A binder for this site on pyridoxamine 5'-phosphate oxidase from Pseudomonadota faces a chemically mixed surface. Its strands expose hydrocarbon side chains beside polar and charged ones, with loops and helices at the margins. Burying the nonpolar groups is favorable, but polar groups buried with them lose their water and need new hydrogen-bonding partners.

The target sequence, possibly a single domain of the enzyme, is: MRIPEDIGRFVVSPVMIIVGTRDEANRPSIGRALGAHIVDEENLDLFFSAWQWPETSANLGANGQAAITFARPSDYVSYQLKGTGRLRAAQTQDIEASRAYQARIRALFDSLGLPAALVSQWISERDLTVLRLFVREAYVQTPGPKAGTAAGTGGA

The starting design, a 63-residue minibinder, is: SIAERVRELVARFIEEGDEEALKEAQEIVFARAADNDDANEFLRDPKTKEQRRVLIITPPKRR

Modelled complex:
Amino acid sequence: MRIPEDIGRFVVSPVMIIVGTRDEANRPSIGRALGAHIVDEENLDLFFSAWQWPETSANLGANGQAAITFARPSDYVSYQLKGTGRLRAAQTQDIEASRAYQARIRALFDSLGLPAALVSQWISERDLTVLRLFVREAYVQTPGPKAGTAAGTGGA
Amino acid sequence: SIAERVRELVARFIEEGDEEALKEAQEIVFARAADNDDANEFLRDPKTKEQRRVLIITPPKRR
């Protein structure tokens, strides 16, 4: 699907990124990504440590199914993008983009008075891996009455 | 209900430090939410405001 422009700006901003995957027996696993980059209208790249999240890496390698929740830490505005993707090893430019995200999310947590330990627990660049996600569905995940509804503009 | 299960799991983390309970709650909500409308009902419930915040912001412990 076409990623709405406002959602595209949101997912590349300093938001928490929660990667949901499942194995062949539908057992779920949760990981965290370290930034995102819009590739085109239907695709984005997400950076994550396969070392820190080995189950996430294995699930994505096996079936490519992902549900990615992006949550703003100041007010918990959230979107979920679902789709299928493929993995590749991170190159220099991916590492640099991830580091820029890491600096921005740390600064945001500090400005909100949140403990630095909350951020440092999910940051690792060891075996940094890129998930290229083809987006099939977008949902509102903001806590509240609209959670789980389809996201997007009426002007597709 | 699955929303009740999520509330129970997050409460065990908050009250007892049960990190495996938190991990399970996050899996229900973030890995299955669009396939499971009951998990989205947890997010809609105004009574779970603090639990929703904890669920979103707390990283699961690896290993």

All structures and effects on binding here are computed predictions, not measurements. Substitutions are always in the binder, and each mutant is made from and compared with the current lead, initially the starting design.

## Mutant 1

This mutant combines Lys23Arg, Arg32Phe, Ala34Gly and Pro59Gln. Lys23 has no stable contact, and binder Arg32 only grazes target Pro28. Ala34 rests on target Tyr139, and Pro59 on target Gln121 and Trp122.

The mutant is predicted to bind more tightly and becomes the current lead. Phe32 lies against target Arg22, while Gln59 keeps the proline's partners, reaches target Trp53 and hydrogen-bonds to target Arg32. Arg23 and Gly34 make no stable contact. A ring and an amide are both plausible partners for arginine, though their contributions cannot be separated.

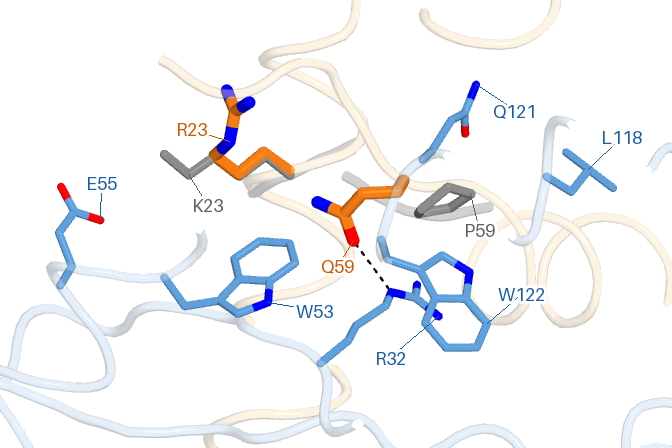
Pro59Gln and Lys23Arg, with old side chains in gray, new ones in orange and target residues, including Arg32, Trp53 and Trp122, in blue. In every panel, a dashed line is a polar contact in that particular model; a bond that most other predictions lack is treated as absent in the text.

## Mutant 2

Phe32Met, Arg44Gly and Arg62Val come next. Phe32 contacts target Arg22. Arg44 lies along target Gly144, Pro145 and Ala147, hydrogen-bonding to the Ala147 backbone, and Arg62 bonds to the backbone of target Trp51 and Gln52.

A large loss is predicted, with no reliable placement of the binder. Neither glycine nor valine can replace an arginine's side-chain hydrogen bonds, which may be the cause.

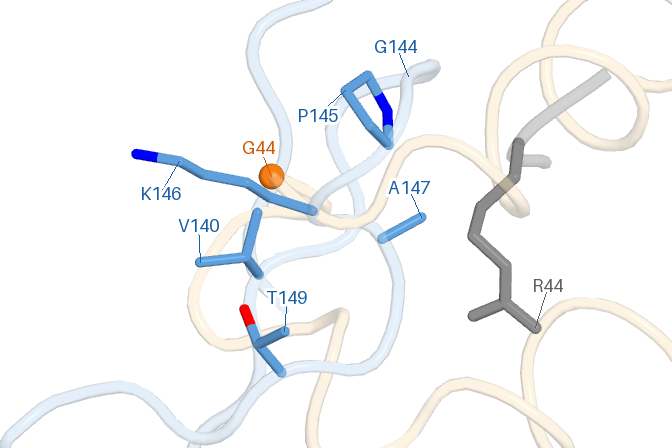
Arg44Gly, overlaid on the lead's pose, near target Gly144, Pro145 and Ala147.

## Mutant 3

The substitutions are Phe30Ser, Gly34Thr and Arg53Met. Phe30, in helix 2, covers target Ile18 and Thr69, Gly34 has no regular partner, and Arg53 leans on target Tyr76.

The modelled interface deteriorates sharply and its geometry becomes uncertain. Serine would probably leave the nonpolar patch beneath Phe30 uncovered.

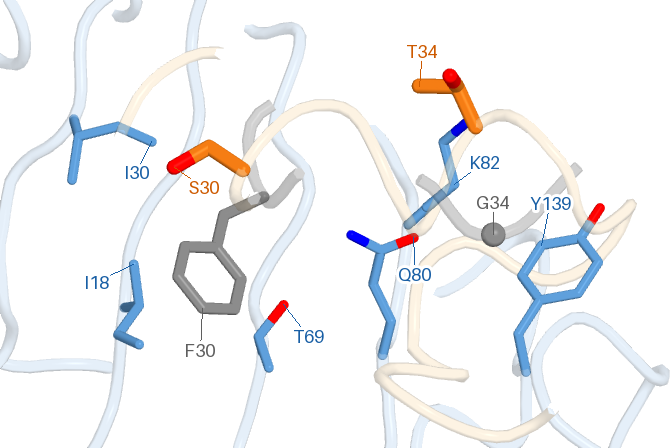
Phe30Ser and Gly34Thr, superimposed on the lead's pose, with target Ile18, Thr69 and Tyr139.

## Mutant 4

Phe30Val alters the same ring, alongside Ala33Val and Thr58Ile. Ala33 brushes target Lys82, and Thr58 forms a backbone hydrogen bond with target Arg32.

The combination is predicted to be strongly deleterious, and no dependable complex emerges. Valine is hydrophobic but may be too short to replace phenylalanine, although either loop substitution could also be responsible.

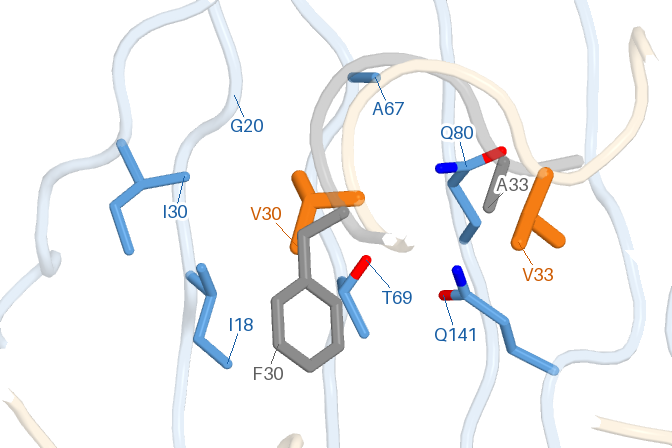
Phe30Val and Ala33Val, with target Ile18, Thr69 and Gln80.

## Mutant 5

Glu27Asp and Ala31Gln in helix 2 accompany Arg44Tyr and Arg53Lys. Glu27 touches target Pro28 and Ile30, and Ala31 also meets Pro28. The arginines contact the target's Gly144 loop and Tyr76, respectively.

Predicted binding is much weaker, without a trustworthy pose. Two of the substitutions preserve charge, but even these change reach and shape, so none can be assumed harmless.

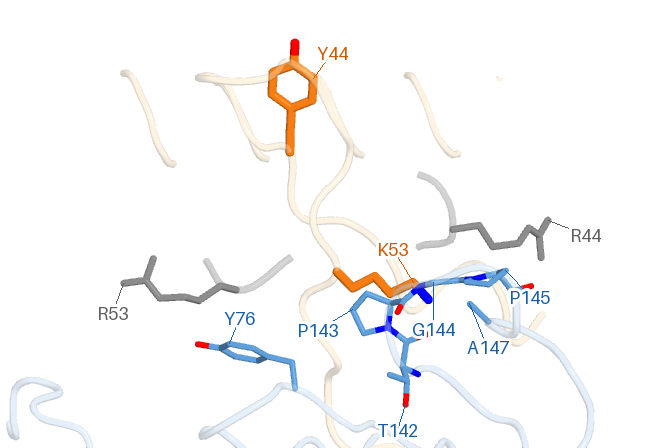
Arg44Tyr and Arg53Lys, placed on the lead's pose, beside target Tyr76 and Pro145.

## Mutant 6

Here Asn40Gln, Arg44Leu, Arg53Met and Ile57Met span helices 3 and 4. Asn40 contacts target Ala147 and Gly148, next to the Arg44 hydrogen bond. Arg53 and Ile57 share target Tyr76, and Ile57 also touches target Met16 and Leu118.

The result is a large predicted loss. Gln40 bonds to target Gln141 and Met53 retains Tyr76, but Leu44 keeps only nonpolar contact with Ala147. Met57 shifts to target Pro73 and Phe109. A looser hold on both the loop and the hydrophobic patch is a likely explanation.

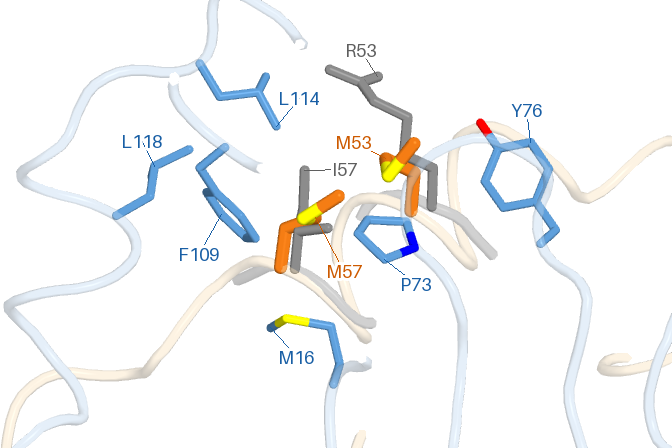
Ile57Met and Arg53Met, with target Met16, Pro73, Tyr76 and Phe109.

## Mutant 7

Gly34Ala restores a methyl group, together with Leu43Tyr and Ile57Leu. Leu43 touches target Ala147 and pairs backbone to backbone with target Gly144. Ile57 sits among target Met16, Tyr76 and Leu118.

This mutant is predicted to bind far more weakly, and its position is unresolved. The contacts offer no clear cause, especially since the starting design accommodates Ala34.

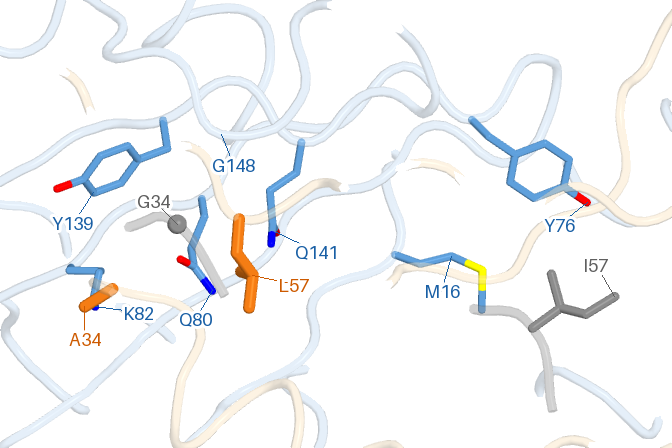
Ile57Leu and Gly34Ala, overlaid on the lead's pose, with target Met16, Tyr76 and Tyr139.

## Mutant 8

Phe32Tyr, Gly34Gln and Asn40Phe each enlarge a residue. Phe32 faces target Arg22, Gly34 lacks a partner, and Asn40 adjoins target Ala147 and Gly148.

The modelled interface worsens greatly, leaving no credible docking arrangement. Crowding at position 34 or 40 is a possible cause.

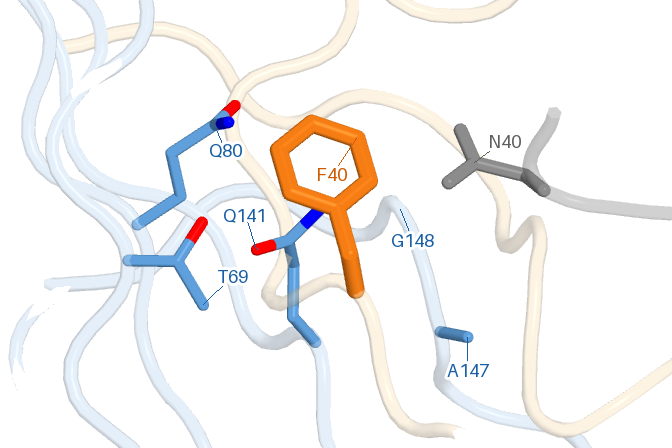
Asn40Phe, superimposed on the lead's pose, near target Gln141, Ala147 and Gly148.

## Mutant 9

Ala31Thr and Leu43Gln introduce polar groups where the old residues touch target Pro28 and Ala147, respectively. Gly34Leu adds a side chain to the loop between them.

Again a large loss is predicted, with no settled pose. The polar groups may be costly to bury, and every replacement of Gly34 so far has accompanied a steep decline.

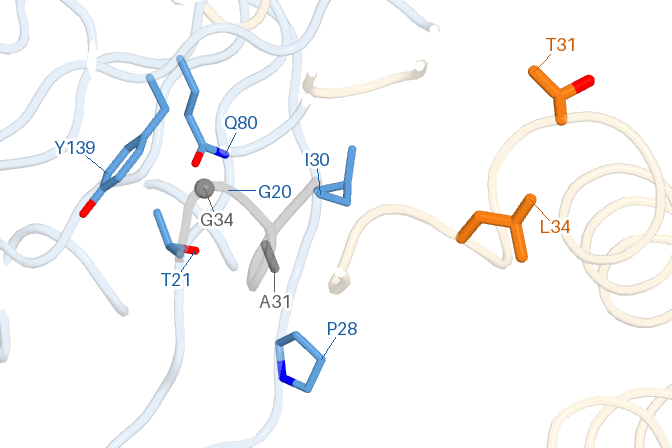
Ala31Thr and Gly34Leu, placed on the lead's pose, with target Gly20, Pro28 and Tyr139.

## Mutant 10

This mutant carries Glu27Lys, Asp35Pro, Leu55Arg and Gln59Leu. Glu27 contacts target Pro28 and Ile30, and Asp35 lies on target Tyr139, close to the like charge of Glu137. Leu55 skims target Arg32, to which Gln59 hydrogen-bonds.

The set is predicted to be highly deleterious, and the binder cannot be placed reliably. Removing a hydrogen-bond acceptor from target Arg32 while bringing a positive charge nearby is plausibly unfavorable.

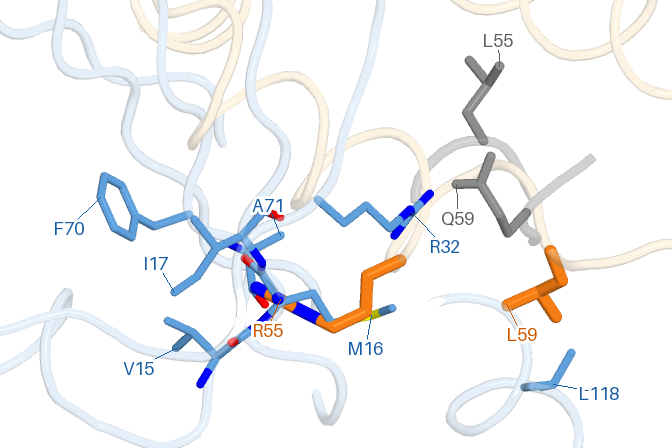
Gln59Leu and Leu55Arg, overlaid on the lead's pose, with target Met16, Arg32 and Leu118.

## Mutant 11

Phe32Tyr and Leu43Tyr are now paired alone. The old residues contact target Arg22 and the target's Gly144 loop, respectively.

Predicted binding falls steeply, and the pose is uncertain. Both substitutions add a hydroxyl that may need a partner, but the contacts cannot show which matters.

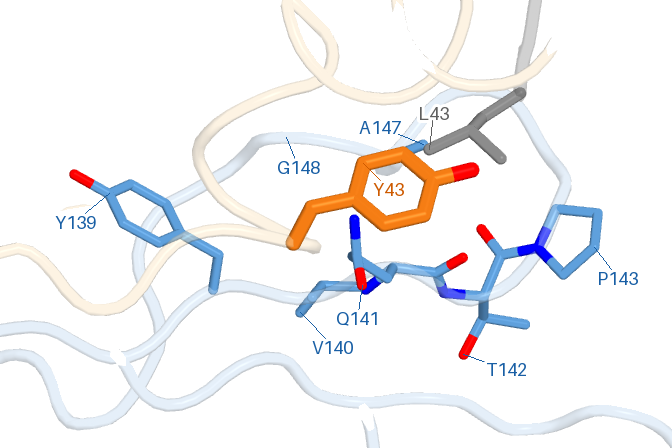
Leu43Tyr, superimposed on the lead's pose, beside target Gln141, Pro143 and Ala147.

## Mutant 12

Ala31Ile enlarges the residue against target Pro28, while Arg44Trp replaces the arginine bonded to the backbone of target Ala147.

The modelled interface deteriorates severely, with no convincing bound structure. Every replacement of Arg44 has now appeared in a much poorer mutant, suggesting that its long, polar side chain suits this loop. Isoleucine may also be too large.

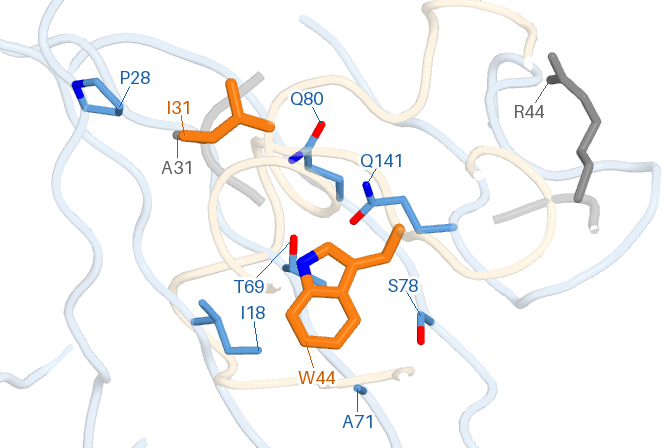
Arg44Trp and Ala31Ile, placed on the lead's pose, with target Ile18, Pro28 and Gln141.

## Mutant 13

Ala31Val and Ala33Gly alter the end of helix 2 and the following loop. Ala31 rests on target Pro28, and Ala33 only grazes target Lys82.

A gain is predicted, making this the current lead. Val31 contacts target Gly20 as well as Pro28 and forms a backbone hydrogen bond with target Arg22. The Gly33 backbone bonds to target Lys82, and binder Arg52 gains a bond to target Ser78. Valine probably fills the space above Gly20, while glycine may let the loop approach more closely.

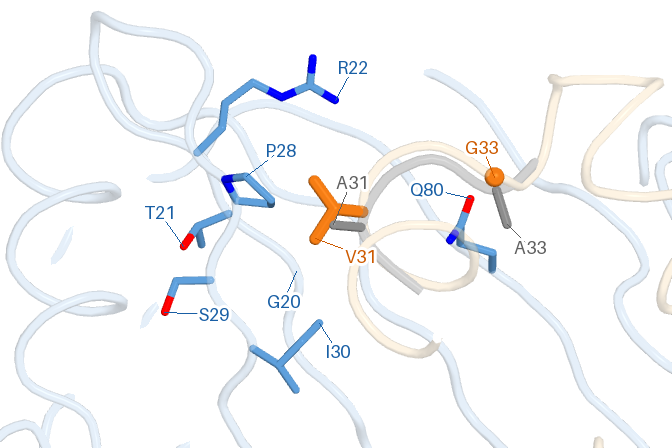
Ala31Val and Ala33Gly, with target Gly20, Arg22 and Pro28.

## Mutant 14

Val31Ala reverses the substitution over target Gly20 and Pro28, joined by Asn40Ser and Ile56Leu. Asn40 now bonds to target Gln141, and Ile56 contacts target Met16, Ile18, Ala71 and Tyr76.

The mutant is predicted to bind more weakly and is set aside. Ala31 merely brushes target Ala67, Ser40 loses the hydrogen bond, and Leu56 no longer reaches Met16 or Ile18. Poorer packing probably outweighs a new salt bridge between Arg62 and target Glu55.

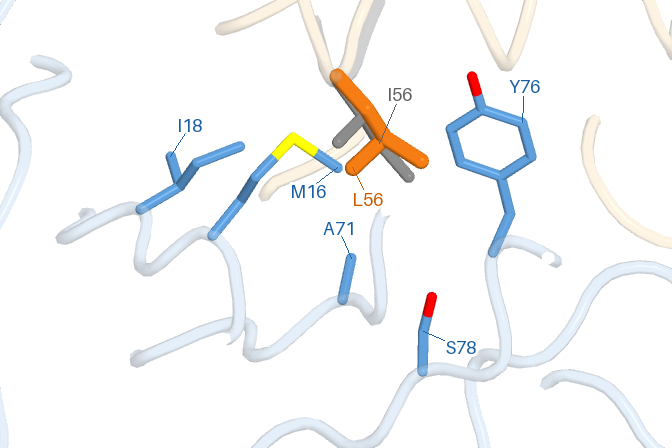
Ile56Leu, with target Met16, Ile18, Ala71 and Tyr76.

## Mutant 15

Arg52Tyr, Ile57Leu and Thr58His lie in and just beyond helix 4. Arg52 touches target Pro143 and bonds to target Ser78 and the Gln141 backbone. Ile57 contacts target Phe109, Leu114 and Leu118, and the Thr58 backbone bonds to target Arg32.

The modelled interface improves, and this mutant becomes the current lead. Tyr52 retains Ser78 and Pro143, and both it and Leu57 add contact with target Tyr76. His58 keeps the backbone bond and reaches Leu118, while the Gly34 backbone now bonds to target Gln80. Fuller burial of nonpolar surface is a likely reason. Ile57Leu, also present in mutant 7, is evidently acceptable in this setting.

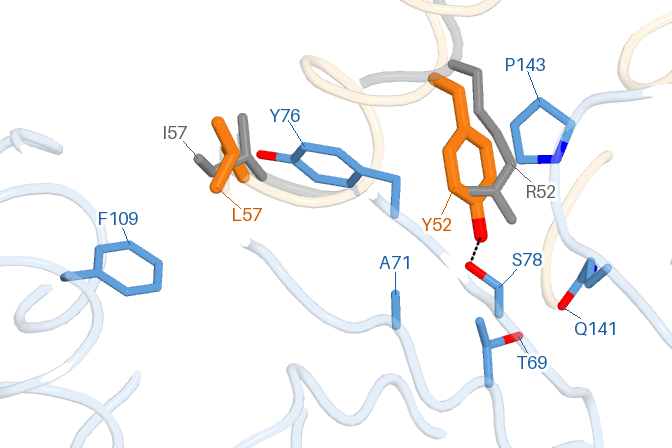
Ile57Leu and Arg52Tyr, with target Tyr76, Ser78, Phe109 and Pro143.

## Mutant 16

The substitutions are Gly33Gln, Tyr52Phe and Arg53Trp. Gly33 bonds through its backbone to target Lys82, Tyr52 bonds to target Ser78, and both Tyr52 and Arg53 touch target Tyr76.

This combination is predicted to be deleterious and is not kept. Binder Trp53 spreads over target Arg72, Pro73 and Tyr76, and Gln33 bonds to target Gln141. However, Phe52 lacks the hydroxyl for Ser78, and the loop loses its backbone bonds to target Lys82 and Gln80. The added surface apparently does not compensate.

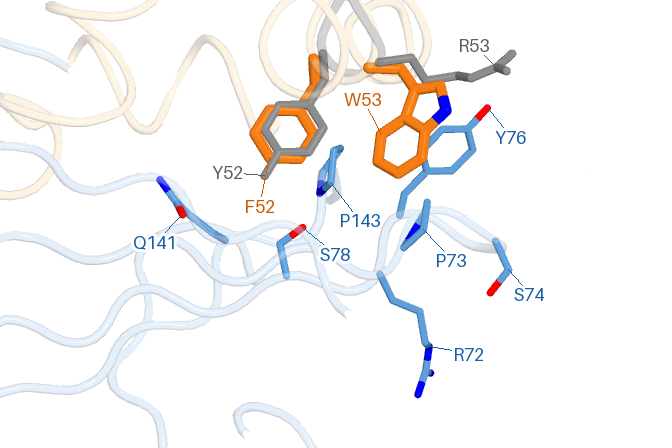
Tyr52Phe and Arg53Trp, with target Pro73, Tyr76 and Ser78.

## Mutant 17

Ala39Val, Leu43Tyr and Thr48Ser fall in helices 3 and 4. Ala39 has no stable contact, and Thr48 skims target Pro143. Leu43 touches target Gln141, Pro143 and Ala147, with its backbone bonded to target Gly144.

The mutant is predicted to bind more tightly and takes over as the current lead. Tyr43 keeps all those partners except Pro143, while Val39 and Ser48 have none. New hydrogen bonds link Gly34 and Asn40 to target Gln141 and Asp35 to target Tyr139, so the benefit may be indirect. Leu43Tyr also appears in mutants 7 and 11, whose losses may reflect their other substitutions or the earlier lead.

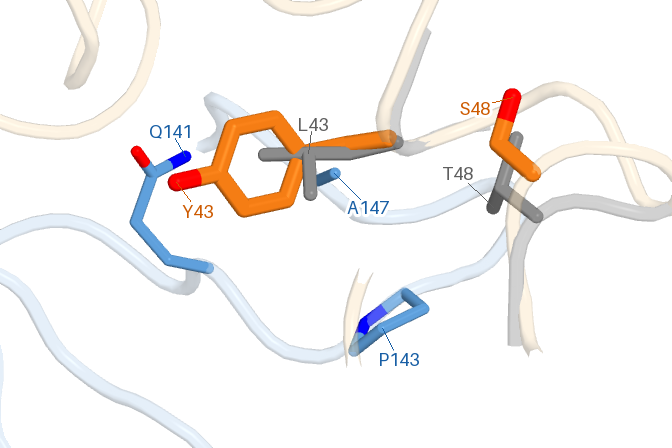
Leu43Tyr and Thr48Ser, with target Gln141, Pro143 and Ala147.

## Mutant 18

Asp35Glu, Tyr43Phe and Gln59Ser are made together. Asp35 forms a salt bridge with target Lys82 and bonds to target Tyr139, near Glu137. Tyr43 lies on target Gln141 and Ala147, and Gln59 bonds to target Arg32 and touches target Trp53.

The set is predicted to be roughly neutral, so the current lead stands. Phe43 reproduces the tyrosine's contacts, suggesting that the hydroxyl is dispensable. Glu35 bridges target Arg22 and Lys82 but leaves Tyr139, and Ser59 keeps only the Arg32 bond. These exchanges may offset one another.

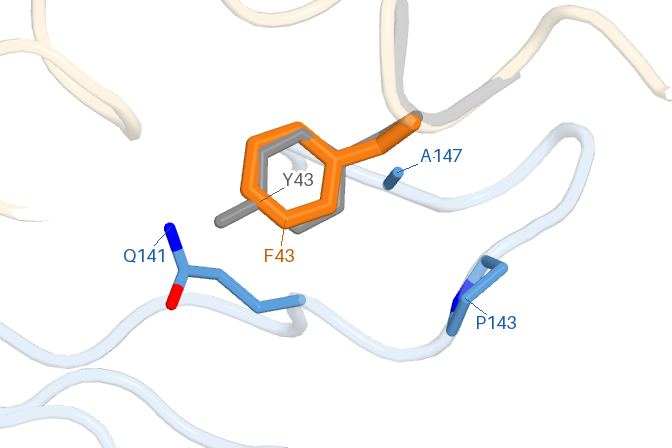
Tyr43Phe, with target Gln141, Pro143 and Ala147.

## What the predictions favor

The best design is mutant 17, which inherits the substitutions of mutants 1, 13 and 15. It has a confidently modelled interface and is predicted to bind far more tightly than the starting design.

Its sequence is: SIAERVRELVARFIEEGDEEALREAQEIVFVFGGDNDDVNEFYRDPKSKEQYRVLILHQPKRR

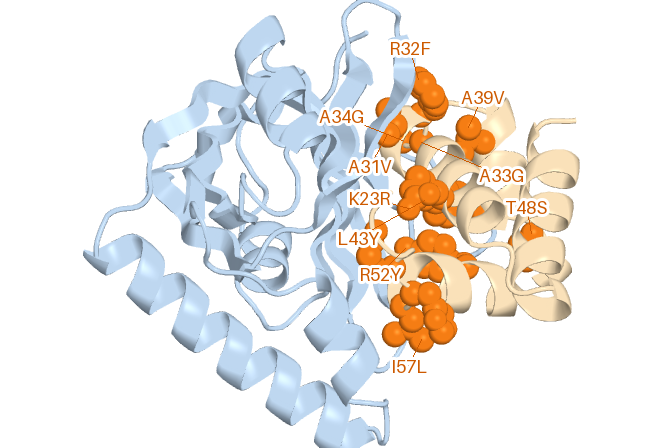
The final complex, with the target in pale blue, the binder in pale orange and side chains that differ from the start as orange spheres.

Because substitutions come in groups, individual preferences remain inferences. The predictions favor nonpolar side chains of the right shape: Phe30 over target Ile18 and Thr69, Val31 over target Gly20 and Pro28, and Phe32 against target Arg22. Ile56 and Leu57 together cover target Met16, Tyr76, Phe109 and Leu118.

Polar groups are favored where they have definite partners. Tyr52 bonds to target Ser78, Asn40 to target Gln141 and Arg44 to the target's Ala147 backbone, while an acid at position 35 meets target Lys82. Target Arg32 bonds to Gln59 and to the binder backbone at positions 56 and 58. Glycines at 33 and 34 appear to let the loop's backbone reach the target, and position 43 accepts leucine or, in the final setting, an aromatic ring.

The predictions argue against shrinking Phe30, replacing Arg44, adding side chains to the glycine pair, making position 31 polar or larger than valine, and placing positive charge beside target Arg32.